# Designing a nanobody against a phenylalanine–tRNA ligase B5 domain

The target is the B5 domain of the chloroplastic phenylalanine–tRNA ligase beta subunit from Phaeodactylum tricornutum.

Target sequence: KVLKPIVLNYKTIVEILGPIKKRTNEHLIYISPETVTDYLKRLNFKFLFDSSTLNWEVTIPSIRSDDITREIDLIEEVGRLHGFNNFLT

Starting nanobody, numbered sequentially along the chain: QVQLVETGGGLVQPGGSLRLSCTASGFNLGFYPMHWVRQAPGKGLEWLSGIQSVFEEIFYADSVKGRFTISRDNAKNTLYLQMNSLQPDDTAVYFCAKDTDGILDDDFDYWGQGTQVTVSS

Folding the sequences together gives this model.
């Protein structure tokens, strides 16, 4: 029950998941930090967000501690909630 | 509520310069791509410039490349457009616009009311 927070970094999210779309004038659009925050709330994860570093310090509830242990696991949750079909690749 | 307010427009002589500002409220300007668009009298909207949220990638329309510079100050939640070498055909209402991270391929979701720039001797 004393669980180490996982640091989730915005740039890492965008680098792993890639752009989500928007081809007007060839600009690529990425998931926003506000959307990431919304998804963490939907998962009922507690977090502290630092807007200067774009890091979430995420505390994983014990019921999820077996399957969410690293940053990549959180990134997969973000991608899954957004829908993997909604990313360009 | 989301609001964008442009300032800095006015009357300027050909060859002159102006700096436009767009102050955002209700959202963090640094989280979304932001754009400048203008509408000249009797014409449609012309996209001028954009700045990307993540990698600070900047884009310009050919018509303004080399003369206009987009920038932003995230601490002030403000977008800028430095306009140099202004000519009469730059006369227009200038708008800042917020892009979206929504899935649909569509227009910008919020716009300011615009600021008038008039280039005339």
């Amino acid at each position: 029950k004393v669980l180490k927070p996982i640091v989730l970094n915005y740039k890492t999210i965008v680098e792993i998941l890639g752009p989500i779309k928007k081809r007007t004038n060839e600009h690529l659009i990425y998931i926003s930090p506000e959307t990431v925050t919304d998804y963490l709330k939907r998962l009922n994860f507690k977090f502290l967000f630092d807007s200067s570093t774009l890091n979430w310090e995420v505390t994983i509830p014990s019921i999820r501690s077996d399957d969410i242990t690293r940053e990549i696991d959180l990134i997969e949750e973000v991608g899954r909630l957004h829908g993997f079909n909604n990313f360009l690749t | 509520q989301v609001q964008l307010v442009e300032t800095g427009g006015g009357l300027v002589q050909p060859g002159g310069s102006l700096r436009l500002s767009c102050t955002a409220s209700g959202f963090n300007l640094g989280f979304y791509p932001m754009h400048w668009v203008r509408q000249a009298p009797g014409k449609g909207l012309e996209w001028l410039s954009g700045i990307q949220s993540v990698f600070e990638e900047i884009f310009y329309a050919d018509s303004v490349k080399g003369r206009f510079t987009i920038s932003r100050d995230n601490a002030k939640n403000t977008l800028y457009l430095q306009m140099n070498s202004l000519q009469p055909d730059d006369t227009a209402v200038y708008f800042c616009a917020k892009d979206t991270d929504g899935i649909l391929d569509d227009d910008f979701d919020y716009w300011g009311q615009g600021t008038q720039v008039t280039v005339s001797s």

All structures and outcomes here are computed predictions, with no affinity measurements behind them.

## CDR1 and CDR2 with their neighbours

Step 1. How does the starting binder respond to Phe31 to Asn with Asp106 to Ser?

Result: The variant scores below the start, which remains the incumbent, the best design so far. In CDR1, Phe31 rests against target Pro33, Glu34, Phe49 and Leu54, while Asp106 in CDR3 has no stable contact. The variant cannot be placed reliably, plausibly because a small amide cannot cover that largely nonpolar patch, though neither substitution is isolated.

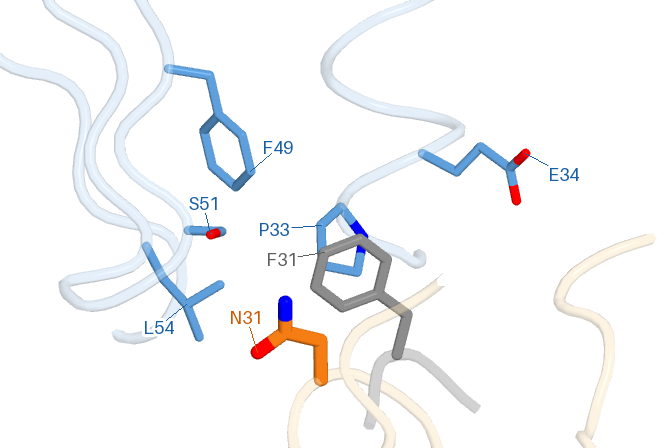
Phe31 to Asn, with the old side chain gray, the new one orange, and target Pro33, Glu34, Phe49 and Leu54 blue. Only one of the repeated predictions is pictured each time, with dashes for its possible hydrogen bonds; a bond that most other predictions lack is treated as absent in the text.

Step 2. What if Phe31 to Asn is paired with Asp99 to Glu in CDR3?

Result: This pair scores far below the incumbent. Asp99 only grazes target Ile29 beforehand, and the variant's binding mode is uncertain, so contacts do not explain the larger drop.

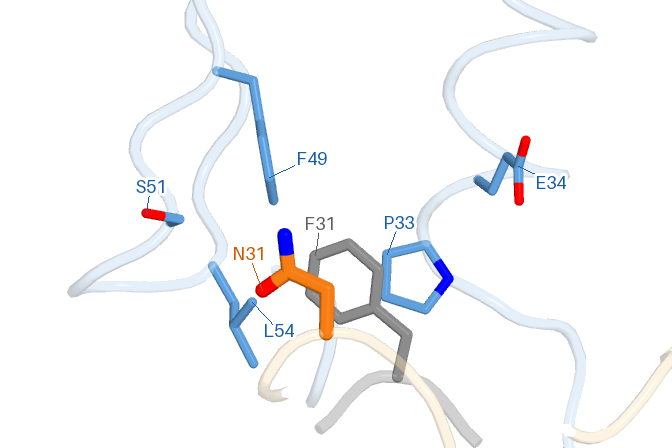
Phe31 to Asn beside target Pro33, Glu34, Phe49 and Leu54.

Step 3. What does Gln52 to Phe do in CDR2?

Result: It scores about level, and the incumbent stays. Gln52 hydrogen-bonds to the target's Leu28 backbone and leans on its Tyr30. Phe instead meets target His27 and Ile29, while binder Val54 loses target Val14 and Tyr30. Gains and losses may cancel.

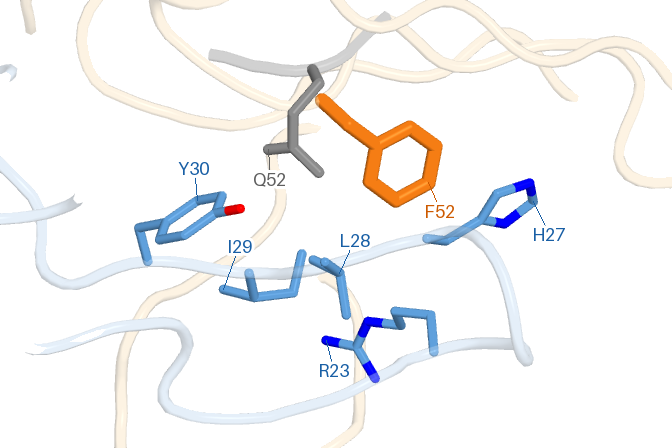
Gln52 to Phe near target His27, Leu28, Ile29 and Tyr30.

Step 4. How do Gly50 to His, Phe59 to Tyr and Asp106 to Tyr fare together?

Result: They score far below the incumbent. In CDR2, Gly50 brushes target His27 and Phe59 packs against it; Asp106 has no steady partner. Every replacement is larger, so crowding is possible, but there is no dependable pose to check.

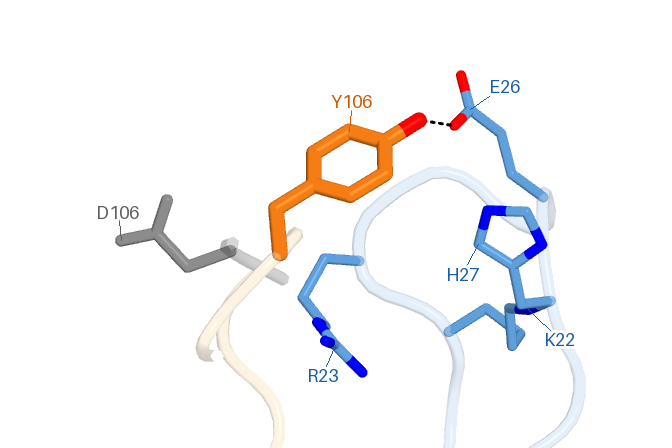
Asp106 to Tyr with target Lys22, Arg23, Glu26 and His27.

Step 5. What follows from Phe31 to Asp alone?

Result: The design scores far below the incumbent. The ring that covers target Pro33, Glu34, Phe49 and Leu54 is gone, and no clear pose emerges. A carboxylate is costly to bury against nonpolar residues and may also repel target Glu34.

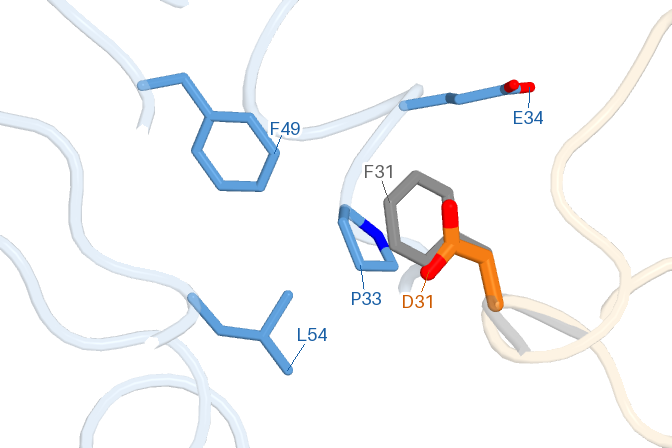
Phe31 to Asp, laid onto the earlier design's pose, with target Pro33, Glu34, Phe49 and Leu54.

## Around target His27 and Tyr30

Step 6. Where do Gln52 to Glu and Ile103 to Pro leave the binder?

Result: It scores above the incumbent, and both substitutions carry forward. Position 52 trades its hydrogen bond to target Leu28 for a backbone hydrogen bond and packing with His27, keeping Tyr30. In CDR3, Pro103 gives up isoleucine's contact with target Asn86.

Binder Phe59 gains target Glu26, and binder Leu104 forms a backbone hydrogen bond with target Lys21. Binder Trp47 and Phe55 lose target His27 and Lys11, respectively. This step alone cannot divide the credit.

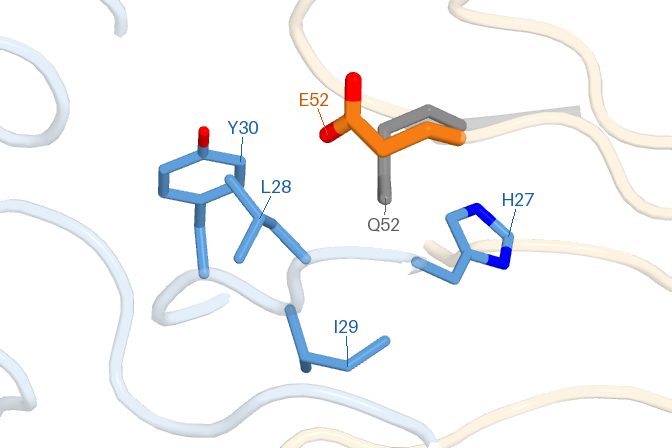
Gln52 to Glu beside target His27, Leu28, Ile29 and Tyr30.

Step 7. What is the effect of Phe55 to Tyr in CDR2?

Result: Scoring above the incumbent, this design replaces it. Both rings lie against target Val14 and Tyr30, and binder Val54 now reaches target Lys11. The hydroxyl shows no new hydrogen bond, so the benefit may come from a subtle reseating of the loop.

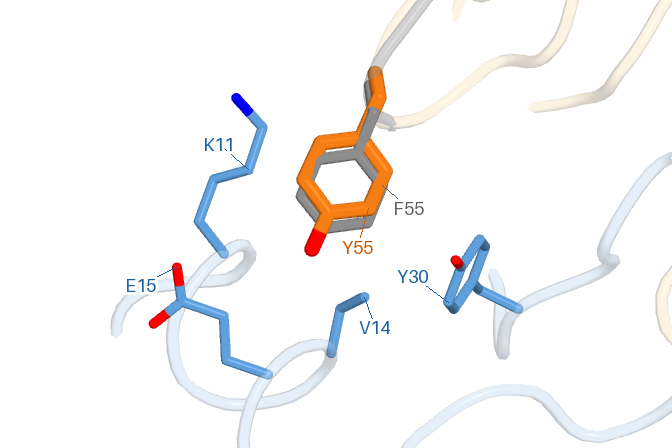
Phe55 to Tyr with target Lys11, Val14, Glu15 and Tyr30.

Step 8. What comes of Pro33 to Tyr, Ile51 to Gly and Thr100 to Ser, one in each CDR?

Result: The combination scores far below the incumbent. Beforehand, binder Pro33 sits against target His27 and Ile29, Ile51 skims that histidine, and Thr100 makes a backbone hydrogen bond with target Lys21. The new arrangement is unresolved. A bulky tyrosine might crowd the interface, or glycine might loosen CDR2.

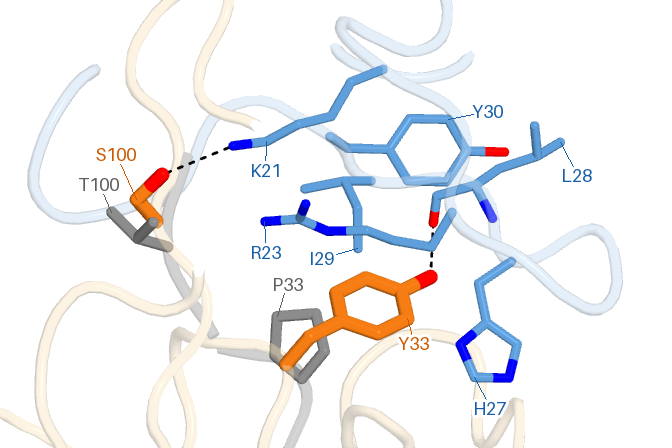
Pro33 to Tyr and Thr100 to Ser near target Lys21, His27 and Ile29.

Step 9. How does Asp99 to Glu fare by itself?

Result: It scores below the incumbent. Asp99 by now forms a salt bridge with target Arg23, whereas Glu settles against target Ile29, and binder Leu104 loses its bond to target Lys21. The charge is unchanged, so the extra methylene probably misplaces the carboxylate.

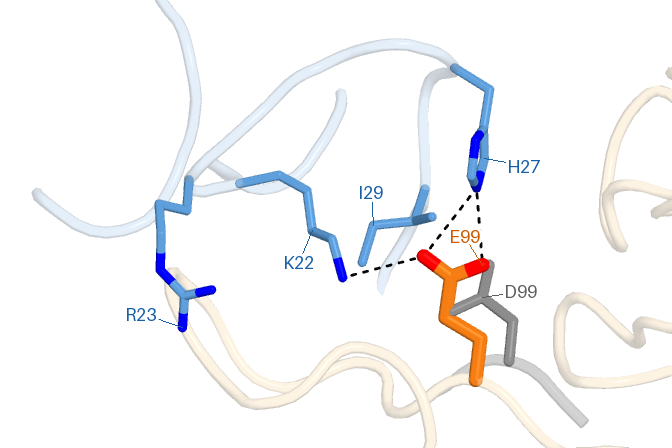
Asp99 to Glu near target Arg23, His27 and Ile29.

## Around target Glu34 and the adjoining surface

Step 10. What happens with Phe31 to Tyr, Pro33 to Ser and Asp107 to Gly?

Result: The trio scores above the incumbent and is kept. Tyr31 holds target Pro33, Glu34 and Leu54 but not Phe49. Ser33 replaces proline's packing with a hydrogen bond to target His27, and position 107 in CDR3 still only grazes target Arg23. Binder Phe59, Asp99 and Pro103 gain target Asn25, Ile29 and Asn86, respectively. The new hydrogen bond may help, but no substitution is isolated.

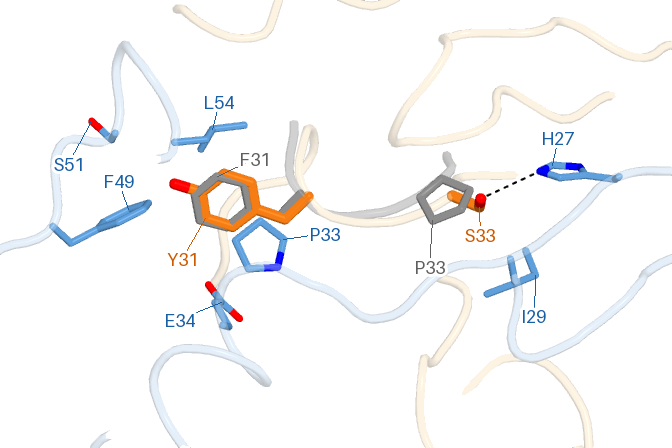
Phe31 to Tyr and Pro33 to Ser with target His27, Pro33, Glu34 and Leu54.

Step 11. How does the binder take Tyr32 to His with Val54 to Tyr?

Result: The pair scores below the incumbent. Tyr32 packs and hydrogen-bonds with target Ser32 and Glu34; His retains only the Glu34 bond. Tyr54 keeps valine's contacts with target Tyr10, Lys11, Val14 and Tyr30 and adds a hydrogen bond to Glu15, but binder Tyr55 loses target Val14. The losses seem to dominate, even though binder Asn28 gains a backbone bond to target Glu34 and binder Pro103 reaches target His82.

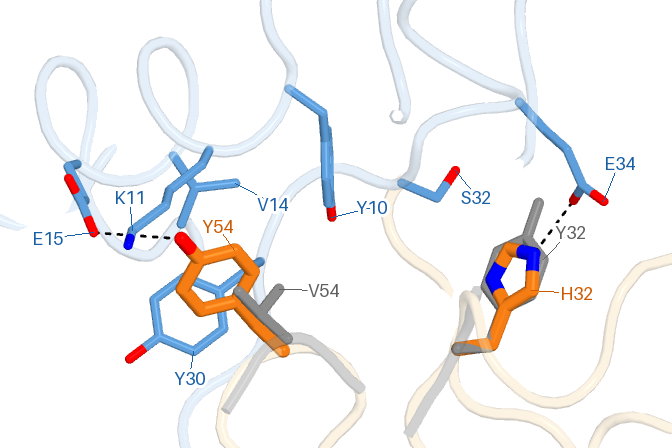
Val54 to Tyr and Tyr32 to His with target Val14, Glu15, Tyr30, Ser32 and Glu34.

Step 12. What do Phe27 to Tyr in CDR1 and Ile51 to Val do?

Result: They score about even with the incumbent and are not adopted. Before and after, these positions merely brush target Glu34 and His27, respectively, which may explain the tolerance. Binder Tyr60 gains a backbone hydrogen bond to target Asn25 without evident benefit.

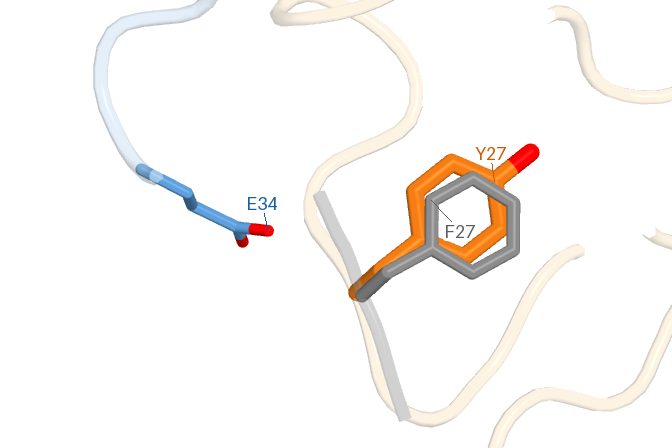
Phe27 to Tyr beside target Glu34.

Step 13. What about Thr100 to Ser on its own?

Result: The score is essentially unchanged, and Thr stays. Ser keeps the backbone hydrogen bond to target Lys21 and adds a further bond to that residue, to no apparent advantage. This tolerance suggests that the other substitutions drive the drop in step 8.

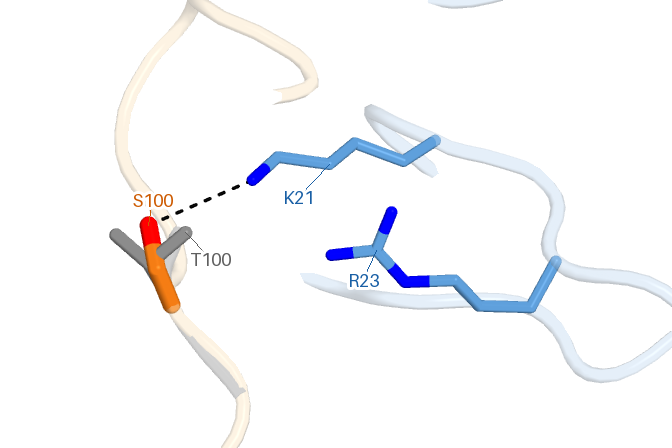
Thr100 to Ser near target Lys21 and Arg23.

Step 14. Where do Asn28 to Lys, Tyr31 to Leu and Phe108 to Asp place the design?

Result: It scores far below the incumbent. Asn28 and Phe108 start with only glancing contacts, to target Glu34 and Arg23 respectively, while Tyr31 covers target Pro33, Glu34 and Leu54. No trustworthy pose remains. Leucine may fit that patch less well than a flat ring, or losing Phe108 may unsettle CDR3.

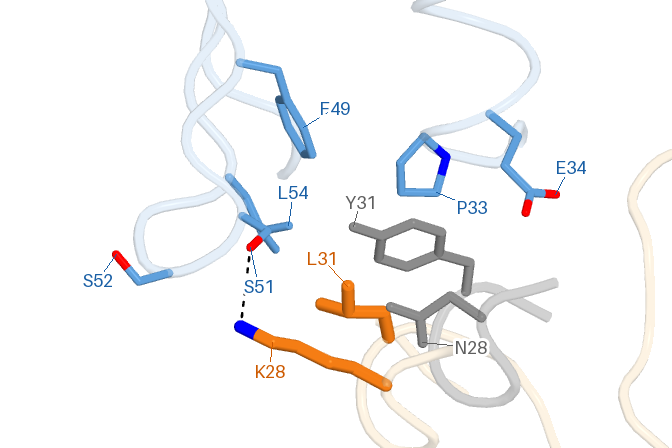
Tyr31 to Leu and Asn28 to Lys with target Pro33, Glu34, Phe49 and Leu54.

## The CDR2 face and CDR3

Step 15. What does the reversal Glu52 to Gln do?

Result: The amide scores far below the acid. Both touch target His27 and Tyr30, although with Gln, binder Tyr55 loses target Val14 and binder Tyr60 gains a backbone bond to target Asn25. This isolates a strong predicted preference for Glu52, whose size the contacts do not explain.

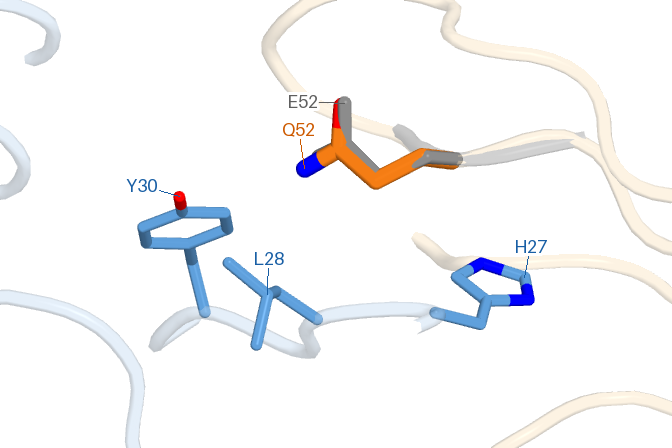
Glu52 to Gln beside target His27, Leu28 and Tyr30.

Step 16. How do Ile51 to Ser, Tyr55 to Trp and Phe59 to Gln compare?

Result: They score on a par with the incumbent, which is retained. Position 51 stays marginal to the interface. Trp55 keeps target Val14 and Tyr30 and adds Glu15. Gln59 preserves packing along target Asn25, Glu26 and His27 and hydrogen-bonds to the last. Binder His35 also meets target His27, and binder Tyr60 makes a backbone bond to target Asn25. The replacements appear large enough to cover the same surfaces.

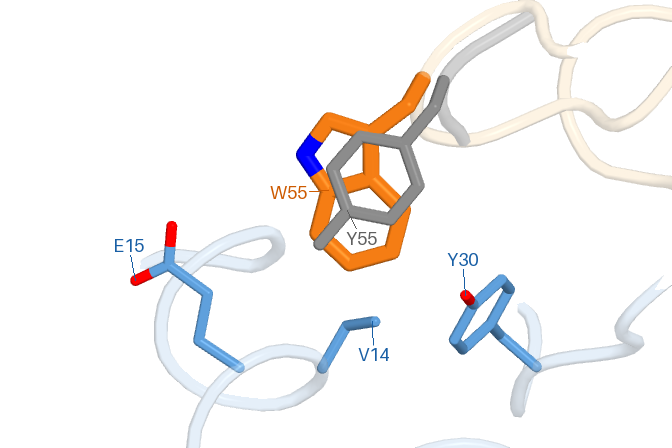
Tyr55 to Trp with target Val14, Glu15 and Tyr30.

Step 17. What is the outcome of Gly50 to Ser with Tyr55 to Thr?

Result: This variant scores far below the incumbent. Ser50, like glycine, hardly reaches target His27, but Thr55 loses the ring's hold on target Val14 and Tyr30. Binder Val54 and Asp99 also lose target Lys11 and Ile29, respectively. Threonine is probably too short, although Ser50 may contribute.

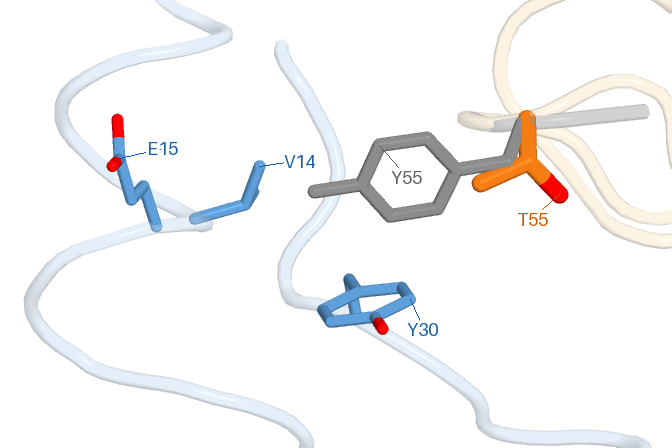
Tyr55 to Thr with target Val14, Glu15 and Tyr30.

Step 18. What follows from Phe59 to Asn, Thr100 to Asp and Asp105 to Glu?

Result: Together they score far below the incumbent. Asn59 touches and hydrogen-bonds to target His27 but gives up Asn25 and Glu26, and binder Ser33 loses its bond to that histidine. Asp100 keeps the backbone bond to target Lys21, while Glu105 loses aspartate's salt bridge with target Arg23. Any of these losses could matter.

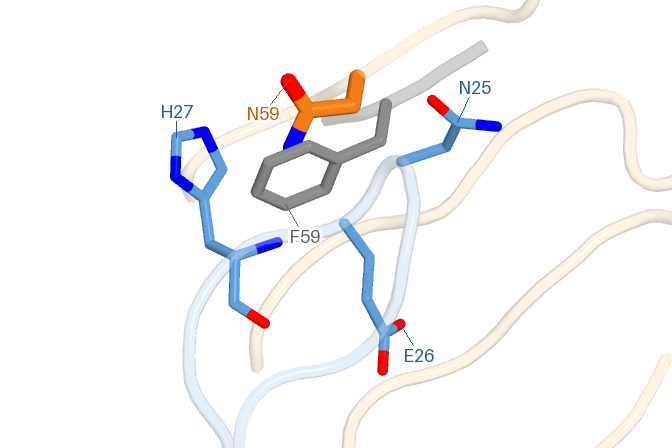
Phe59 to Asn beside target Asn25, Glu26 and His27.

Step 19. How does the binder respond to Asp105 to Asn?

Result: It scores about the same, so Asp remains. The salt bridge with target Arg23 becomes a hydrogen bond, Asn105 leans on target Lys21, and binder Asp106 gains a backbone bond to the arginine. These contacts may compensate for the missing charge.

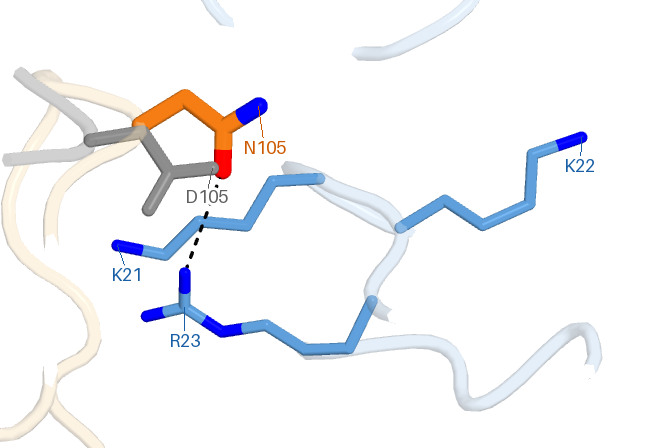
Asp105 to Asn near target Lys21, Lys22 and Arg23.

## The whole interface

The overall best is the design from step 10, which scores far above the start and has a confidently predicted interface. It carries Phe31 to Tyr, Pro33 to Ser, Gln52 to Glu, Phe55 to Tyr, Ile103 to Pro and Asp107 to Gly.

Final sequence: QVQLVETGGGLVQPGGSLRLSCTASGFNLGYYSMHWVRQAPGKGLEWLSGIESVYEEIFYADSVKGRFTISRDNAKNTLYLQMNSLQPDDTAVYFCAKDTDGPLDDGFDYWGQGTQVTVSS

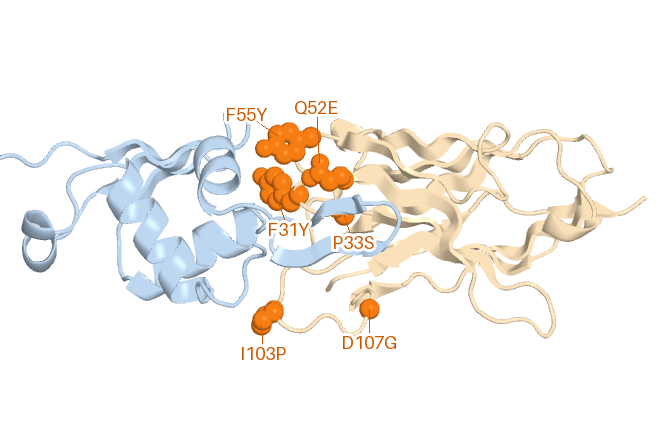
The final complex, with the target pale blue, the binder pale orange and side chains that differ from the start as orange spheres.

In CDR1, the predictions favor an aromatic ring at binder position 31 over target Pro33, Glu34 and Leu54, with Tyr32 bonding to target Ser32 and Glu34. A small polar Ser33 suits target His27, though its benefit is seen only in combination.

In CDR2, they favor Glu52 beside target His27 and Tyr30, and a compact Val54 and aromatic position 55 over target Val14 and Tyr30, with Tyr preferred to Phe. Position 59 appears to need enough reach to span target Asn25 through His27, as Phe and Gln have.

In CDR3, they favor a polar network: the short acid Asp99 paired with target Arg23, Asp or Asn at 105 facing the same arginine, Asp101 bonding to target Ser32 and Thr35, and backbone bonds from positions 100 and 102 to target Lys21.

The single substitutions to avoid are Asp at binder position 31, Gln in place of Glu52, and Glu at 99. Combined substitutions warn, less certainly, against Asn or Leu at 31, shortening 55 or 59, and adding bulk at 33 or 50. An extra hydrogen bond does not by itself ensure stronger predicted binding, especially when existing packing is lost.